Interviewer: The target is a protein adenylyltransferase, or possibly one domain of it. What is the site like?

Designer: It spans a helix bearing hydrophobic and acidic side chains, a neighboring strand and nearby loops. All the structures and binding effects here are computed estimates, untested by experiment.

Interviewer: The target sequence is: MDALSLLGKNTDMIKRRFGVVKIGVFGSYARREAGEESDVDVLVEFEKGRSTFDNFMDILFYLEELLGKKVDLITTSGLDRHIRPYVEKEVVWL

The starting design, a minibinder of 94 residues, is: MEEERREFAKLKGLERLLRRFFDEIEKDIGSDEEVYYDIIISLLREKANKVDDPESRAFRRFAQGLEQTGDGGEKIKLKDLKEIFLSAARKAEQ

Predicted structure:
């Protein structure tokens, strides 16, 4: 099962377990250009009060185990302003 | 079960790695002294280097966690930050 399918099947659990408002992919996976060794670029928006270092690391390690791939995890609040328009234009919310 | 044990074994050195990182800092900074998050992020990124090896990846992940969830202008006692990092590492090793 590919990374997008695995992630899509688990979004409800991820939202409940980690306090996530929404989760999406961007980058090569969103553009359908990913190879077998491509990192998975994931964007999350945390519920108020849930954007903590512990929670971020927990979901990062969880996603890497779930997908069996390297994950580059970004939060909506931490998204760099210079790339934000490009990411927001291409993100596929799950 | 074998995939779970391999992932767990892959992460078992993380706590030891982070203890070494803080031991090096503690040569110059007392554990009760406060440090800026930006300083720790810079040190982690310096250790991460551009090579994609497991130790560099671990340092990048922890730097990213601070960047995405912290305020770089905030200060924290070195010992408190150390415990936050080690707690995250222990959870990942479970």
């Amino acid at each position: 099962m590919d990374a997008l399918s695995l992630l899509g099947k688990n979004t409800d659990m991820i939202k409940r377990r980690f306090g996530v408002v929404k989760i999406g992919v961007f980058g090569s996976y969103a553009r359908r250009e990913a190879g077998e060794e491509s990192d998975v670029d994931v964007l999350v928006e945390f519920e108020k009060g849930r954007s903590t270092f512990d929670n971020f690391m927990d979901i990062l390690f969880y996603l890497e185990e779930l997908l069996g791939k390297k994950v580059d995890l970004i939060t909506t609040s931490g998204l760099d302003r210079h790339i934000r328009p490009y990411v927001e234009k291409e993100v596929v919310w799950l | 079960m074998e995939e779970e044990r391999r992932e767990f074994a892959k992460l078992k050195g993380l706590e030891r790695l982070l203890r070494r990182f803080f031991d090096e800092i503690e040569k110059d900074i007392g554990s009760d002294e406060e440090v800026y998050y930006d300083i720790i992020i810079s040190l982690l990124r310096e250790k991460a280097n551009k090579v994609d090896d497991p130790e560099s990846r671990a340092f990048r992940r922890f730097a990213q966690g601070l960047e995405q969830t912290g305020d770089g202008g905030e200060k924290i006692k070195l010992k408190d930050l150390k415990e936050i990092f080690l707690s995250a590492a222990r959870k990942a090793e479970q």

The first step is Gly65→Asn in the binder. Is it worth making?

Designer: Probably not; binding is predicted to fall sharply. Gly65, in the binder's fourth helix, just brushes target Phe53, Phe56 and Met57. With asparagine there, no reliable bound arrangement emerges. Glycine probably lets the helix lie close to this hydrophobic surface, leaving no room for a larger residue. The starting design remains the incumbent.

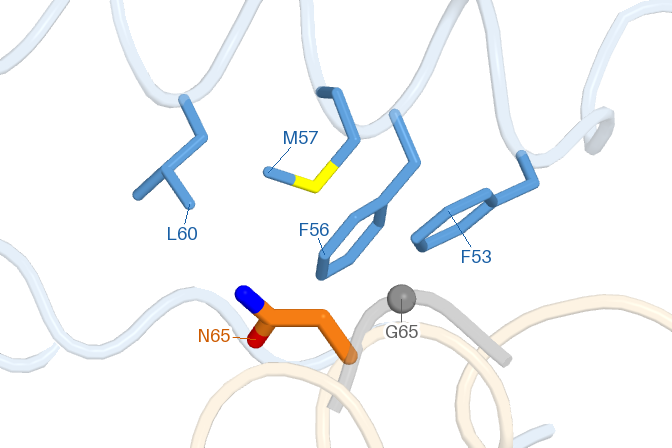
Binder Gly65→Asn, with the old residue in gray, the new in orange, and target Phe53, Phe56, Met57 and Leu60 in blue. Only one of the repeated predictions is pictured each time, with dashes for its possible hydrogen bonds; the text counts only contacts that most of the models share.

Interviewer: What affinity change is expected from Leu14→Phe?

Designer: A decrease. Leu14, in the binder's second helix, grazes target Phe61, while phenylalanine finds no lasting contact. Aromatic rings can pack well together, but this position may not present the ring at a useful angle. Leucine stays.

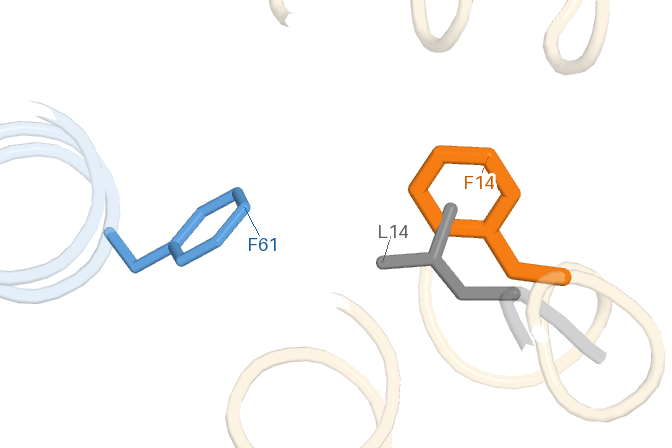
Binder Leu14→Phe, shown with target Phe61.

Interviewer: What does Thr69→Leu do to target engagement?

Designer: It is predicted to weaken it. Thr69, in the binder's fourth helix, rests against target Ser51, Thr52, Phe53 and Phe56 and hydrogen-bonds to the Phe53 backbone. Leucine, which has no hydroxyl, loses that bond and the Phe56 contact. Elsewhere, target Lys70 loses its salt bridge with binder Asp52 and has the like charge of binder Arg60 nearby, which may add to the cost. Threonine stays.

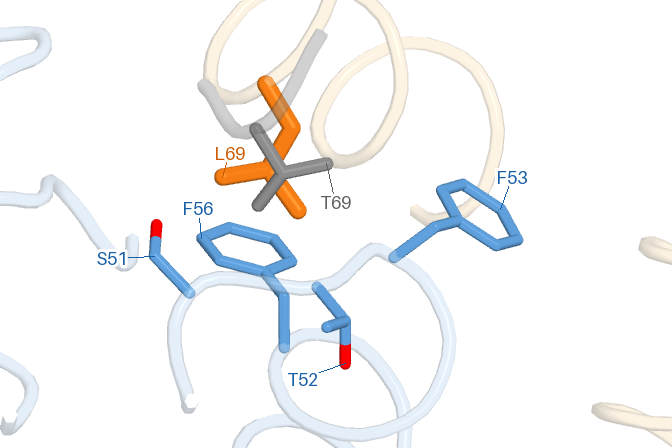
Binder Thr69→Leu, shown with target Ser51, Thr52, Phe53 and Phe56.

Interviewer: Which binds more tightly, the Gln68→Glu variant or the incumbent?

Designer: The incumbent, by prediction. Gln68, also in the binder's fourth helix, lies against target Phe56, Ile74 and Gly78 and hydrogen-bonds to the side chain and backbone of target Thr75. Glutamate keeps those bonds and the Phe56 contact but lets go of Ile74 and Gly78. A neutral amide probably suits this partly hydrophobic spot better than a charge, which is costly to remove from water.

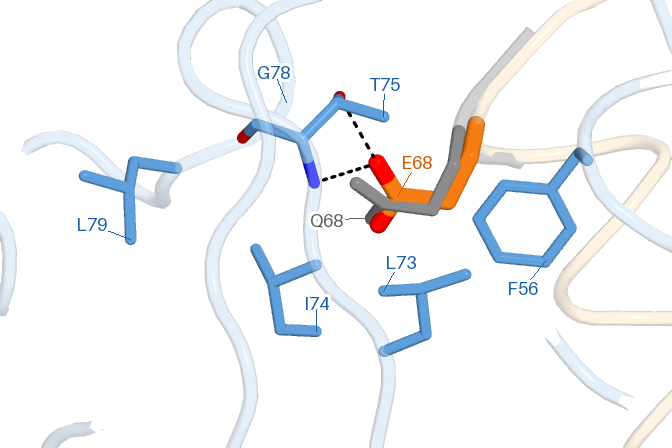
Binder Gln68→Glu, shown with target Phe56, Ile74, Thr75, Gly78 and their neighbors.

Interviewer: Would the Arg57→His variant outcompete the incumbent?

Designer: Yes, plausibly, and by a wide predicted margin. Arg57, in the binder's fourth helix, holds its positive charge against target Lys70. Histidine, smaller and mostly neutral, still touches Lys70 and adds packing and a hydrogen bond with target Glu64. Relief of charge repulsion is a likely contributor. The salt bridge to Lys70 also passes from binder Asp52 to Asp53, and binder Ala9 meets target Glu64 and Glu65. This variant becomes the incumbent.

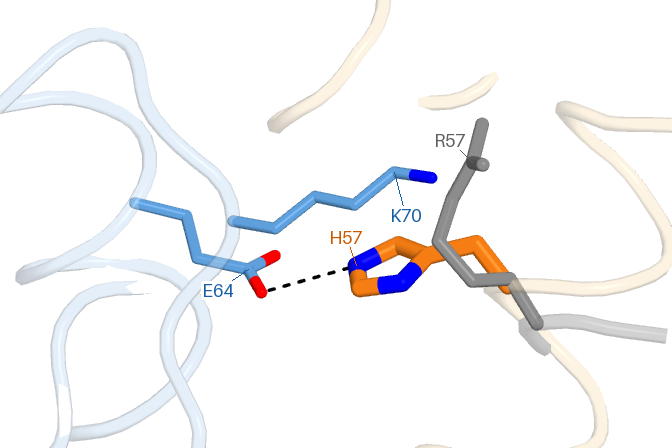
Binder Arg57→His, shown with target Glu64 and Lys70.

Interviewer: On that background, is Arg61→Ser worthwhile?

Designer: Probably, yes; a gain in binding is predicted. Arg61, a turn along the same binder helix, leans on target Leu60, forms a salt bridge with Glu64 and hydrogen-bonds to the Val71 backbone. Serine gives these up and only skims target Phe56, Met57 and Leu60, so its own contacts don't explain the gain. Removing bulk may let the surfaces settle together: binder Leu14 now packs against target Phe61 and binder Asp53 against target Lys70, though binder Ala9 loses its contacts. The mutation is carried forward.

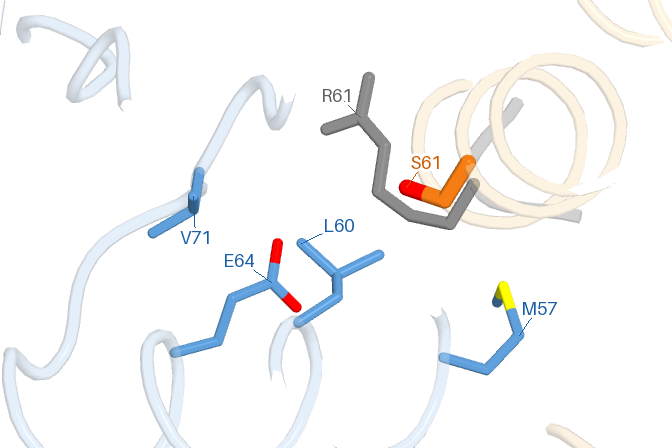
Binder Arg61→Ser, shown with target Met57, Leu60, Glu64 and Val71.

Interviewer: How is affinity expected to change with Thr69→Glu?

Designer: It is expected to drop. Glutamate retains the packing and backbone hydrogen bond with target Phe53 but loses target Ser51, Thr52 and Phe56. Binder Gln68 shifts from target Ile74 toward Ser51 and Thr52, and binder Gln64 loses its bond to the target's Leu73 backbone. Since leucine and glutamate both give up Phe56, threonine's compact shape seems to matter alongside its hydrogen bond. The incumbent stands.

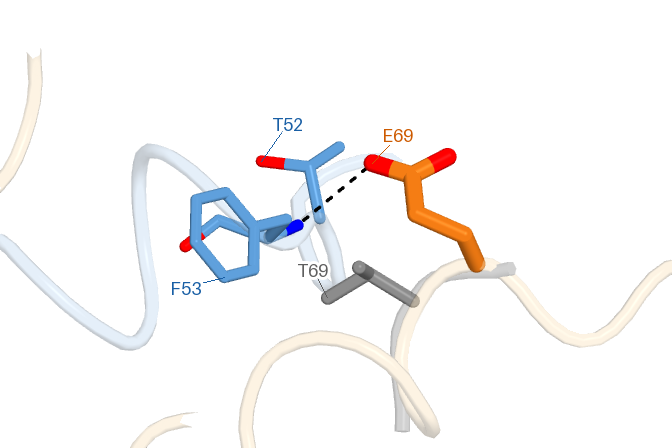
Binder Thr69→Glu near target Thr52 and Phe53, with the old binder laid onto the new pose.

Interviewer: What do you predict for engagement with Ala88→Glu?

Designer: Probably no change. Ala88, in the binder's fifth helix, touches target Met57. Glutamate keeps that contact and reaches target Asp54, but brings its negative charge near both Asp54 and Asp58. A new salt bridge from binder Lys91 to Asp54 may offset the repulsion. Alanine stays.

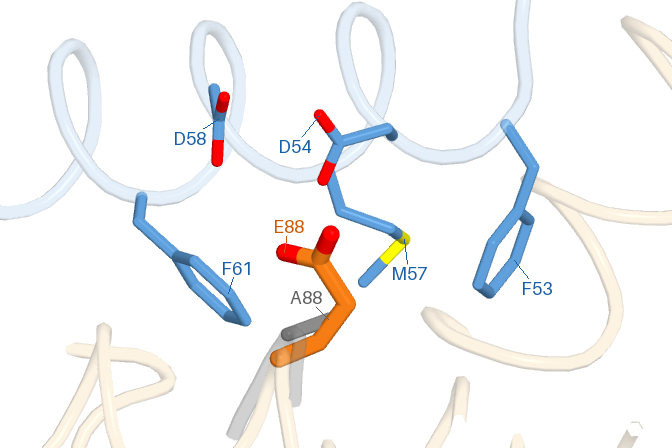
Binder Ala88→Glu, shown with target Phe53, Asp54, Met57, Asp58 and Phe61.

Interviewer: Compare Ala88→Val with the incumbent. Which holds the target more tightly?

Designer: Neither; they are predicted to be equivalent. Valine adds target Phe53 to the existing Met57 contact, while binder Leu14 comes away from target Phe61. With glutamate also making little difference, this binder position looks tolerant. The mutation is not kept.

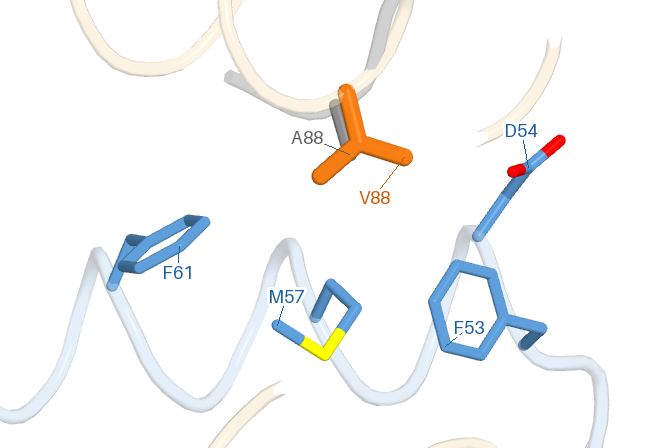
Binder Ala88→Val, shown with target Phe53, Asp54, Met57 and Phe61.

Interviewer: Would Leu66→Trp win a competition with the incumbent?

Designer: No, it is predicted to lose badly. Leu66, in the binder's fourth helix, sits against target Phe53, and the tryptophan variant has no dependable modeled complex. Binder Phe62, Thr69, Ile84 and Phe85 already gather around that ring, so a bulky indole probably overcrowds the space. Leucine stays.

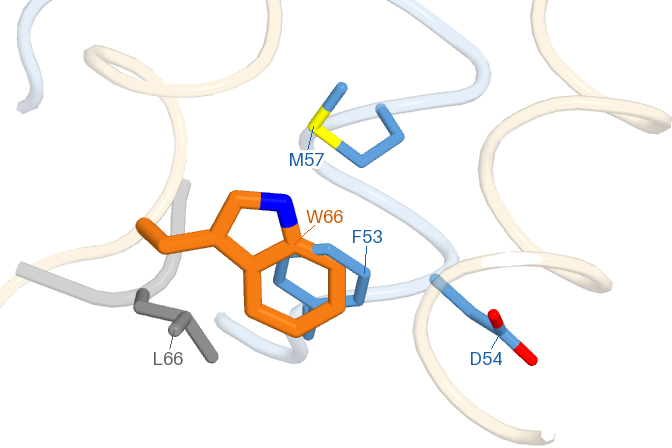
Binder Leu66→Trp near target Phe53, Asp54 and Met57, with the variant laid onto the earlier design's pose.

Interviewer: Is there anything to gain from Lys10→Leu?

Designer: Not for binding; no change is expected. Lys10, in the binder's first helix, forms a salt bridge with target Glu65, whereas leucine has no consistent partner. Salt bridges exposed to water often contribute little, which may be the case here. The incumbent is unchanged.

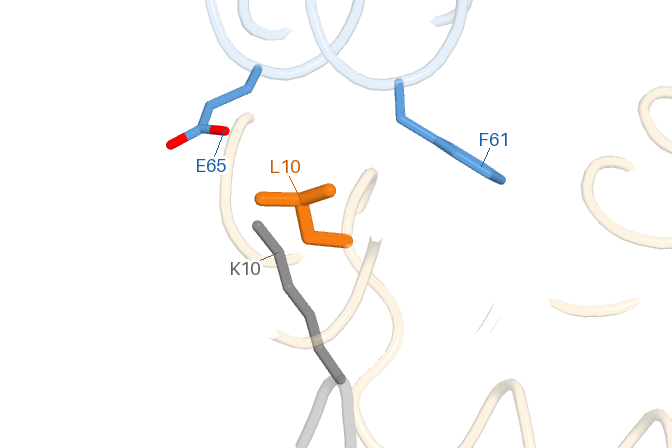
Binder Lys10→Leu near target Phe61 and Glu65, with the old binder laid onto the new pose.

Interviewer: What is the expected effect of Gly65→Leu on affinity?

Designer: A large decrease. Glycine's light contact with target Phe53, Phe56 and Met57 gives way to a binder that cannot be placed with confidence. Leucine's chemistry should suit those neighbors, yet it fares much like polar asparagine. That points to size as the problem, and glycine stays.

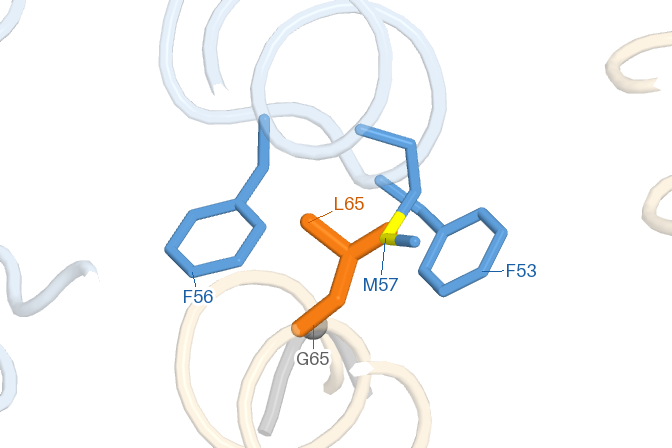
Binder Gly65→Leu near target Phe53, Phe56 and Met57, with the variant laid onto the earlier design's pose.

Interviewer: How would Lys91→Arg affect engagement?

Designer: Stronger engagement is predicted. Lys91, in the binder's fifth helix, pairs with target Asp58. Arginine lies against both target Asp54 and Asp58 and forms salt bridges with them, although binder Ala88 loses touch with target Met57. Its broad guanidinium group probably spans these acids, a helical turn apart, better than lysine's amine can. This variant is the new incumbent.

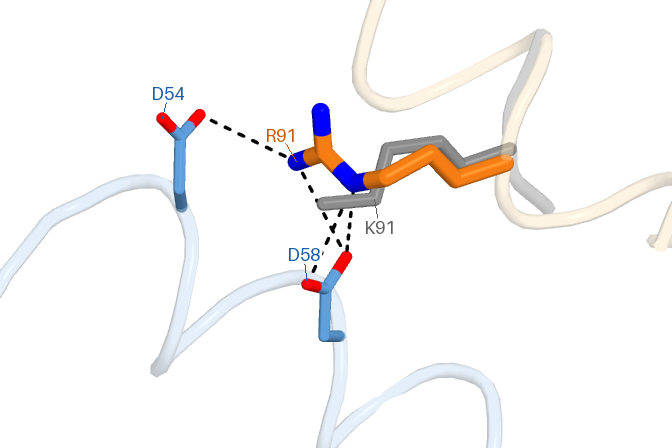
Binder Lys91→Arg, shown with target Asp54 and Asp58.

Interviewer: Between that incumbent and a Phe62→Tyr variant, which binds more tightly?

Designer: Neither, according to the predictions. Phe62, in the binder's fourth helix, nestles against target Phe53, Met57 and Phe61. Tyrosine does the same, and binder Ala88 regains Met57. The ring appears to do the work, with no hydrogen bond to the target from the added hydroxyl. Phenylalanine stays.

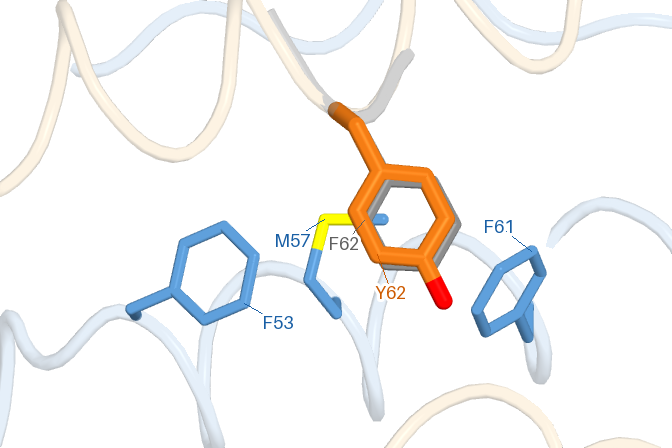
Binder Phe62→Tyr, shown with target Phe53, Met57 and Phe61.

Interviewer: Could Glu7→Asn outcompete the incumbent?

Designer: Plausibly not; they are modeled as evenly matched. Glu7, in the binder's first helix, has no stable contact with the target. Asparagine hydrogen-bonds to the backbone of target Glu64 and touches target Lys69, while binder Phe8 meets target Leu60, Phe61 and Glu64. The contacts don't explain why this brings no benefit. The mutation is left out.

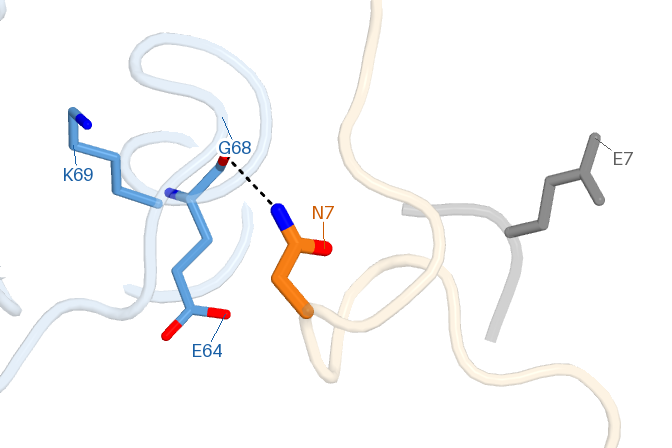
Binder Glu7→Asn near target Glu64, Gly68 and Lys69, with the old binder laid onto the new pose.

Interviewer: What about Arg5→Trp? Is that worth it?

Designer: Not for binding, which is predicted to stay about level. Arg5, also in the binder's first helix, makes no persistent contact. Tryptophan rests on target Phe61 and hydrogen-bonds to target Glu64. Binder Arg6 also pairs with target Glu65, and binder His57 packs against Glu64. However, binder Arg60 approaches target Lys70, and that repulsion may cancel the gains. Arginine stays.

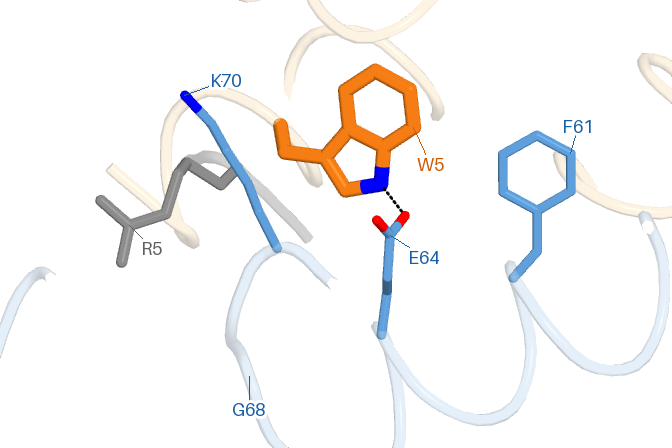
Binder Arg5→Trp, shown with target Phe61, Glu64, Gly68 and Lys70.

Interviewer: What change in affinity do you expect from Phe85→Ala?

Designer: A decrease. Phe85, in the binder's fifth helix, presses against target Phe53, which alanine scarcely reaches. Removing the ring probably leaves a gap in the hydrophobic packing there, so phenylalanine stays.

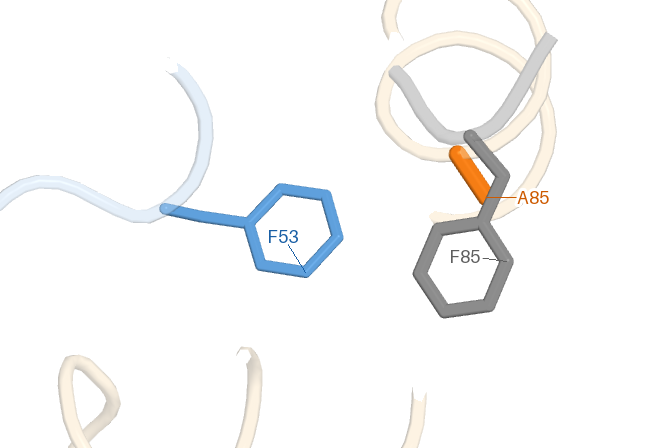
Binder Phe85→Ala, shown with target Phe53.

Interviewer: Which design comes out best overall?

Designer: The one carrying Arg57→His, Arg61→Ser and Lys91→Arg. It is predicted to bind far better than the starting design, and its interface is modeled with confidence.

Its sequence is: MEEERREFAKLKGLERLLRRFFDEIEKDIGSDEEVYYDIIISLLREKANKVDDPESHAFRSFAQGLEQTGDGGEKIKLKDLKEIFLSAARRAEQ

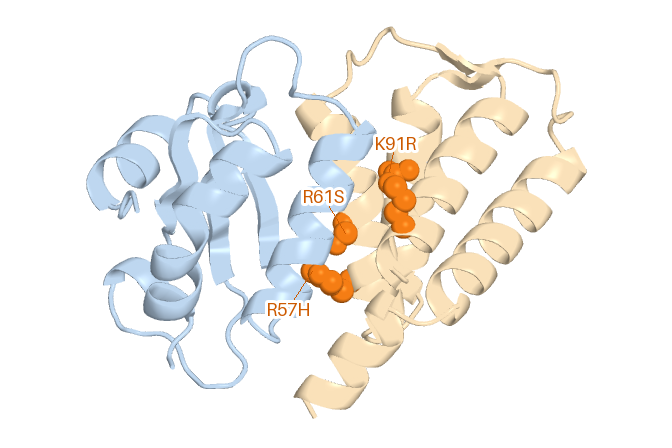
The whole final complex, with the target in pale blue, the binder in pale orange and the side chains that differ from the start as orange spheres.

Interviewer: So what does this target want from a binder?

Designer: The predictions favor a close hydrophobic fit around target Phe53, supplied by binder Phe62, Leu66, Ile84 and Phe85, with tyrosine an acceptable substitute at 62. They favor glycine at binder position 65, compact threonine at 69 and neutral glutamine at 68. Those last two, with binder Gln64, combine packing against target Phe56 with hydrogen bonds to the target's backbone.

Around that core, they favor histidine at binder position 57 beside target Glu64 and Lys70, a small serine at binder position 61, and arginine at binder position 91 across target Asp54 and Asp58.

On the binder, they argue against added bulk at 65 or 66, a longer side chain at 69, a negative charge at 68, phenylalanine at 14 and loss of the ring at 85. Positive charge facing target Lys70 also looks best avoided. Extra contacts from the binder's first helix or position 88 bring no predicted gain.